# Nanobody substitutions at a site on a phage minor tail protein

This site on a Caudoviricetes minor tail protein poses a mixed chemical problem: nonpolar side chains lie among acidic ones across a helix, a short strand and nearby loops. A binder has to cover the former without burying the latter unpaired.

Target sequence: MGTSKQFSTTVPIEPDADIEAARWLARESFERTADNRGMKIHDYTETIVPAADIPPKMGEHLPLPIDAYVWYRFTAVGRVDDDLAAWFTAESQHRNEVNAHAKSV

Starting nanobody sequence: ELQLVESGGGLVQAGGSLTVSCAASGRTSSIDNMGWSRQAPGKERELVAVINNGGGIKYADTVKGRFTISRDNAKNTLYLQMNSLKPEDTAMYYCAAMRASLYIRTYWGQGTQVTVSG

Nothing was measured in a laboratory; every structure and outcome came from computational prediction. Numbering is sequential along each chain and follows no antibody scheme. Each round made substitutions in the parent, the best nanobody up to that point, which was replaced only where stated.

## 1. I104M and T106H

Together, I104M and T106H were predicted to be very harmful. In the parent's CDR3, I104 lay against target V11, I13 and A22 and formed backbone hydrogen bonds with target P12 and E14. T106 touched target A17 and hydrogen-bonded to the backbone of target D18. The variant could not be placed reliably, and the two effects could not be separated.

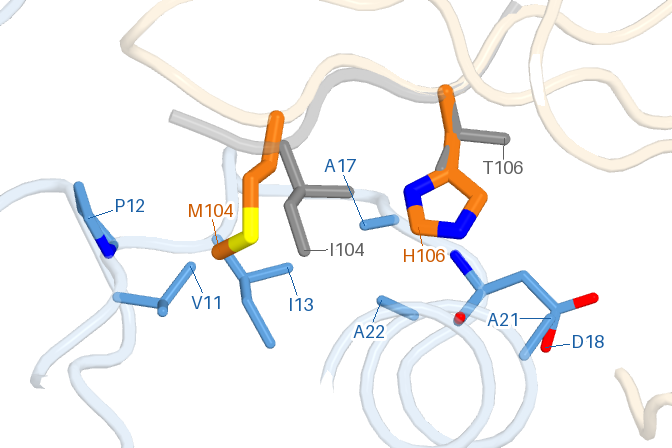
I104M and T106H are overlaid on the parent's pose near target V11, I13, A17 and D18, with old side chains gray, new ones orange and target residues blue. Only one of the repeated predictions is pictured each time, with dashes for its possible hydrogen bonds; only those that persist from model to model count as bonds in the text.

## 2. G54Y

With G54Y, predicted affinity was higher. The CDR2 glycine had no consistent target contact, whereas tyrosine rested against target R32, probably extending the interface along the helix. This variant became the parent.

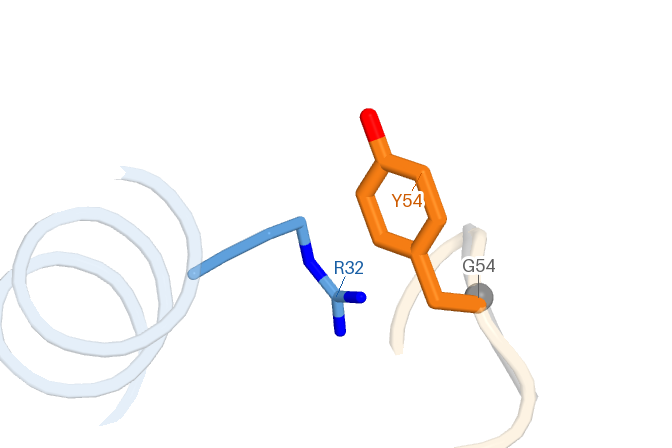
G54Y is shown with target R32.

## 3. N52T

N52T was predicted to be harmless, but brought no gain. In CDR2, N52 had contacted target W24 and hydrogen-bonded to target E28; threonine only grazed target L25 and E28. Binder K58 also lost its salt bridge to target E20, suggesting that neither polar contact was essential.

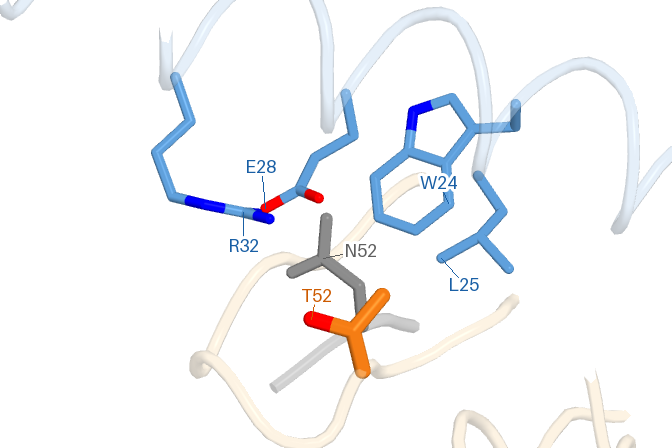
N52T is shown with target W24, L25, E28 and R32.

## 4. D32L

The modelled interaction got weaker with D32L. Both aspartate and leucine at this CDR1 position touched target L25, so a nonpolar neighbour did not guarantee a preference for leucine. The salt bridge from K58 disappeared, but that had been tolerated in round 3, leaving the decline unexplained.

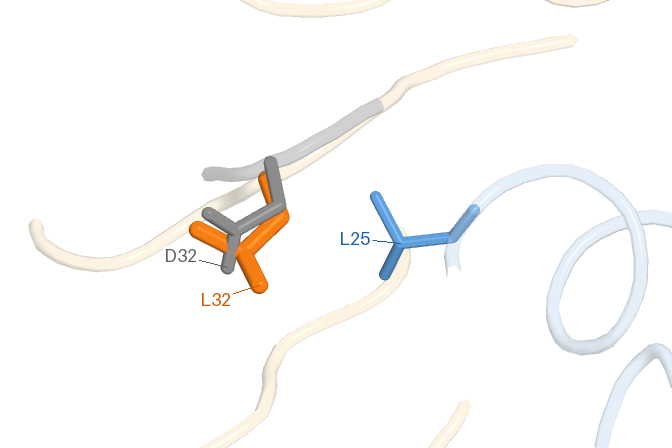
D32L is shown with target L25.

## 5. T106A

T106A was predicted to impair binding severely, and no dependable pose emerged. Alanine lacks threonine's hydroxyl, the likely source of the hydrogen bond to the backbone of target D18. That bond may have anchored CDR3 to the target loop.

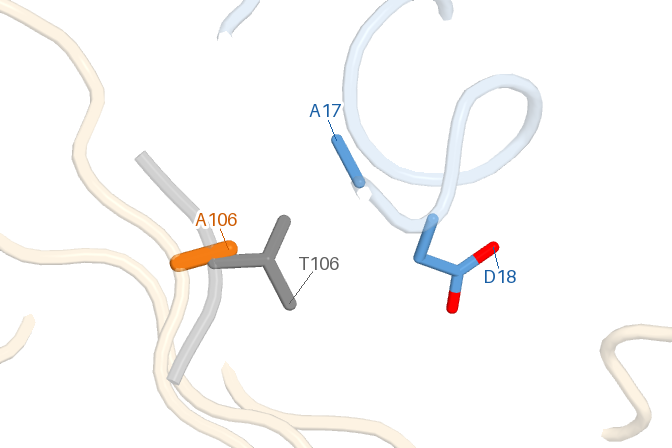
T106A is overlaid on the parent's pose near target A17 and D18.

## 6. I51F

Predicted affinity was essentially unchanged by I51F. Both residues at this CDR2 position merely brushed target W24, so the aromatic ring apparently found nothing more to engage. The parent was kept.

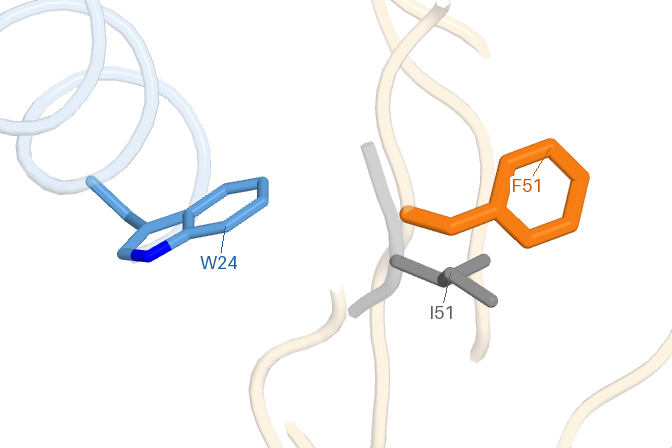
I51F is shown with target W24.

## 7. D32W

D32W was predicted to be harmful. Despite its size, tryptophan made no lasting target contact, giving up the one between aspartate and target L25. Together with D32L, this suggested that a small, polar residue suited this part of CDR1 better.

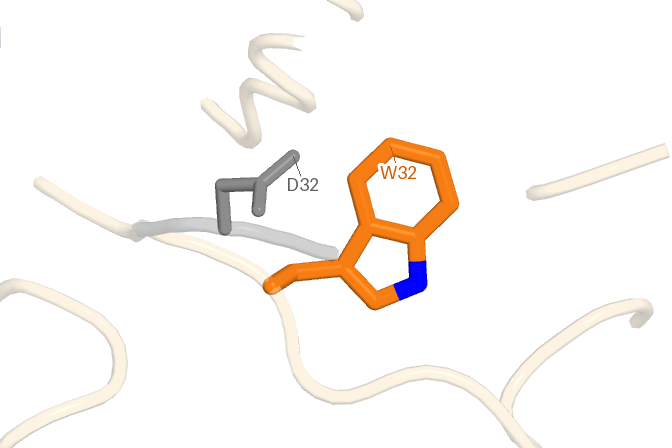
D32W is shown with the parent overlaid on the new pose and no target residue near enough to draw.

## 8. R105H

R105H made the modelled interaction much weaker, leaving the binder's placement uncertain. In CDR3, R105 had lain along target E14 and formed a salt bridge with it. Histidine, shorter and mostly uncharged at neutral pH, probably could not maintain that pairing.

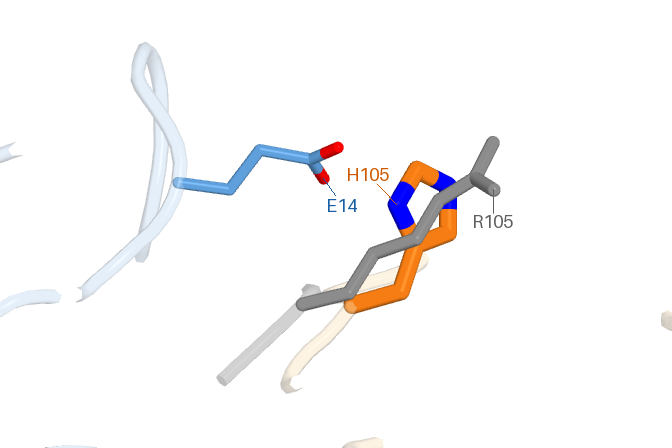
R105H is overlaid on the parent's pose near target E14.

## 9. R105M

Predicted affinity was far lower with R105M, which gave no reliable complex. Methionine retains a long, flexible chain but carries no charge. Both substitutions at this position therefore pointed to the salt bridge with target E14, beyond simple packing, as arginine's contribution.

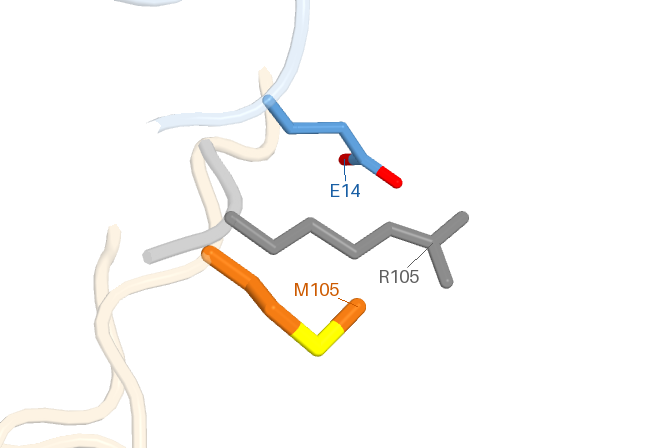
R105M is overlaid on the parent's pose near target E14.

## 10. N52V

N52V was predicted to impair binding. Valine kept the contact with target W24 but lost the hydrogen bond to target E28, and binder R45 lost a salt bridge to target D16. Because the similarly shaped threonine had been tolerated without that hydrogen bond, polarity beside target E28 may have mattered more than the bond itself.

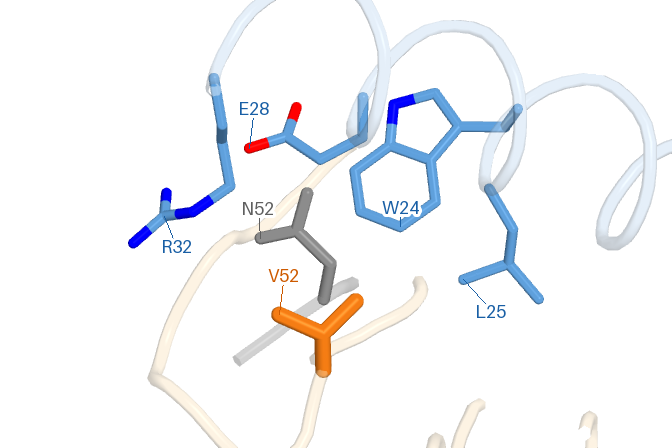
N52V is shown with target W24, L25, E28 and R32.

## 11. Y54L and I104F

The combination of Y54L and I104F was predicted to be very harmful, with no trustworthy pose. Y54 had contacted target R32, while I104 had fitted among target V11, I13 and A22. Phenylalanine may have crowded that space and disturbed the backbone pairing, although this round isolated neither substitution.

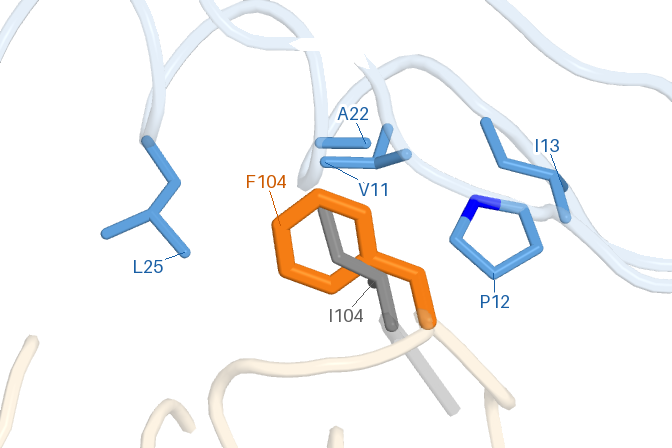
I104F is shown with target V11, P12, I13, A22 and L25.

## 12. N33F

N33F lowered predicted affinity. The CDR1 asparagine had only skimmed target A21, W24 and L25, whereas phenylalanine pressed against A21 and L25. Binder D32 lost its own contact with target L25, so the ring may have displaced a neighbour to make room.

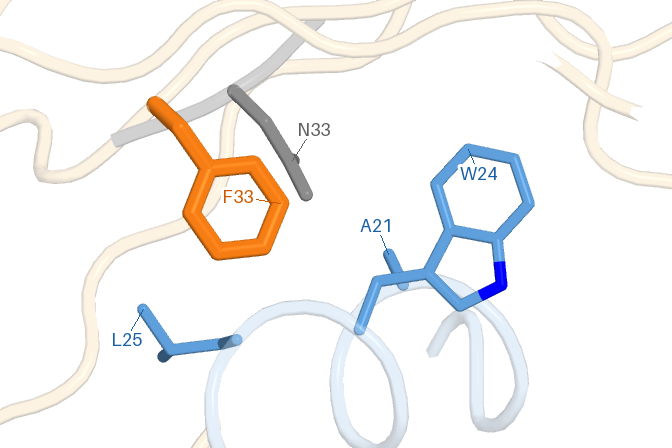
N33F is shown with target A21, W24 and L25.

## 13. Y103I

The modelled interaction weakened with Y103I. In CDR3, Y103 had spanned target P12, E14, L62, P63 and Y69. Isoleucine retained these contacts except for P12, suggesting that a smaller aliphatic group only partly replaced the broad ring.

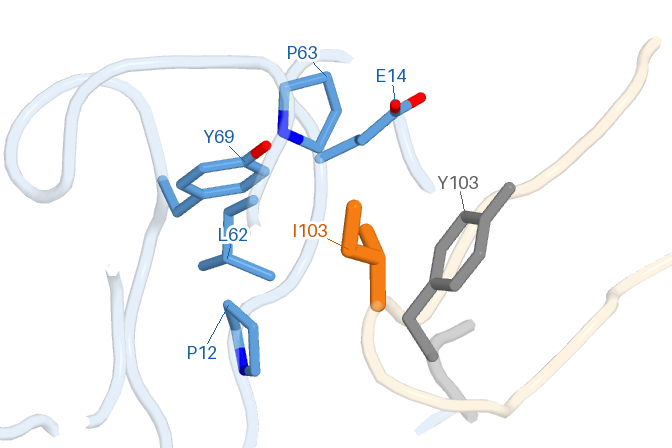
Y103I is shown with target P12, E14, L62, P63 and Y69.

## 14. Y103N

Y103N was predicted to impair binding greatly, and the binder could no longer be positioned with confidence. Small, polar asparagine was probably a poor match for the target's proline, leucine and tyrosine surfaces. The order of tyrosine, then isoleucine, then asparagine fitted a need for nonpolar area.

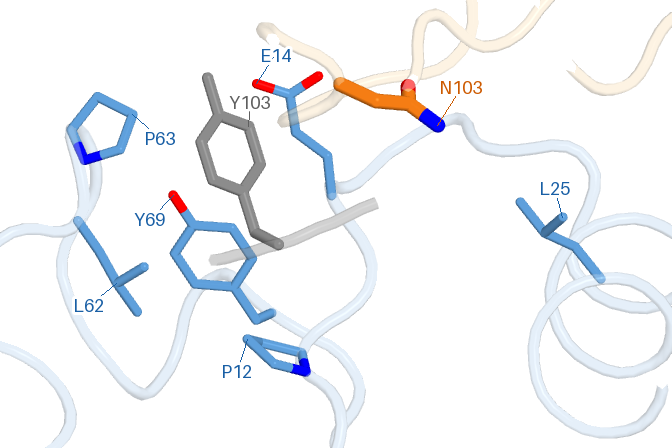
Y103N is overlaid on the parent's pose near target P12, L62, P63 and Y69.

## 15. M98K

With M98K, predicted affinity was much lower and no credible pose remained. In CDR3, M98 had covered target D18, A21, A22 and L25. Despite the nearby aspartate, lysine would probably have buried a charge against a largely nonpolar helix face.

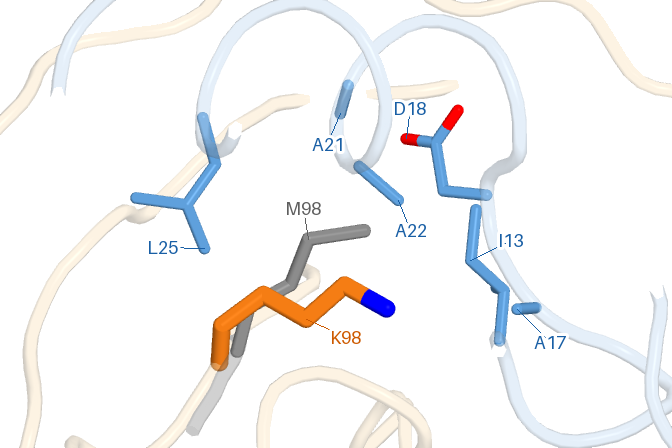
M98K is overlaid on the parent's pose near target D18, A21, A22 and L25.

## 16. Y54L and G56N

Y54L and G56N together were predicted to be helpful, and both CDR2 substitutions passed into the parent. L54 kept only a faint contact with target R32. Where G56 had scarcely reached target W24, N56 packed against it and hydrogen-bonded to target E28. These gains plausibly outweighed the losses, which included the hydrogen bond from binder S37 to target D18, but neither substitution was tested alone.

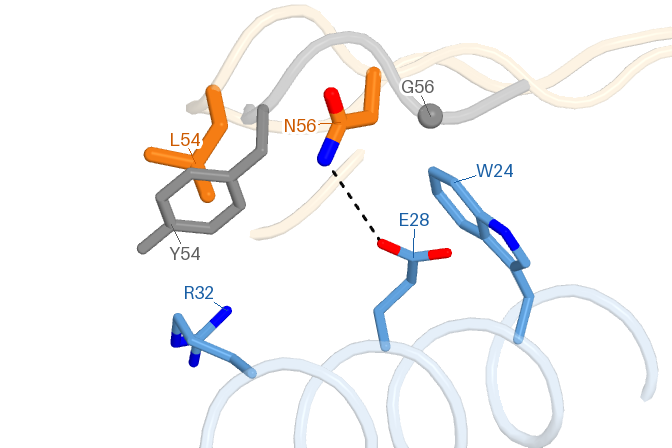
Y54L and G56N are shown with target W24, E28 and R32.

## 17. T106S

The modelled interaction got stronger with T106S, which was carried forward. Serine preserved the contact with target A17 and the hydrogen bond to the backbone of target D18, though it no longer packed against D18. Set beside T106A, this supported a need for the hydroxyl. The contacts did not explain why removing the methyl group helped.

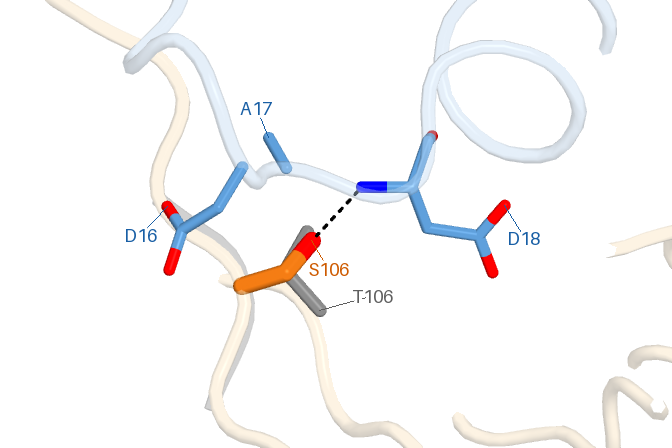
T106S is shown with target D16, A17 and D18.

## Final design and target preferences

The best design came from round 17. It carried G54L, G56N and T106S relative to the start, and its predicted affinity was far higher, with a confidently modelled interface.

Final nanobody sequence: ELQLVESGGGLVQAGGSLTVSCAASGRTSSIDNMGWSRQAPGKERELVAVINNLGNIKYADTVKGRFTISRDNAKNTLYLQMNSLKPEDTAMYYCAAMRASLYIRSYWGQGTQVTVSG

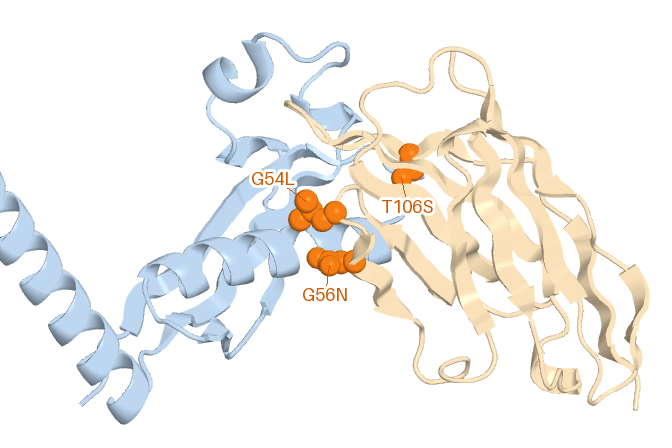
The whole final complex is shown with the target pale blue, the binder pale orange and side chains that differ from the start as orange spheres.

The predictions favored an interface carried by CDR3. They preferred uncharged, nonpolar M98 against the target helix, aromatic Y103 across target P12, L62, P63 and Y69, positive R105 beside target E14, and a small hydroxyl side chain at binder position 106 for the backbone of target D18. Binder I104, paired with the target strand, also appeared worth keeping, although it was only changed alongside other residues.

In CDR2, the predictions favored covering target W24 while offering polar groups near target E28, as binder N52 and N56 did, with leucine accepted at position 54. They disfavored large nonpolar residues at binder positions 32 and 33, valine at 52, a positive charge at 98, and removal of the ring at 103, the charge at 105 or the hydroxyl at 106.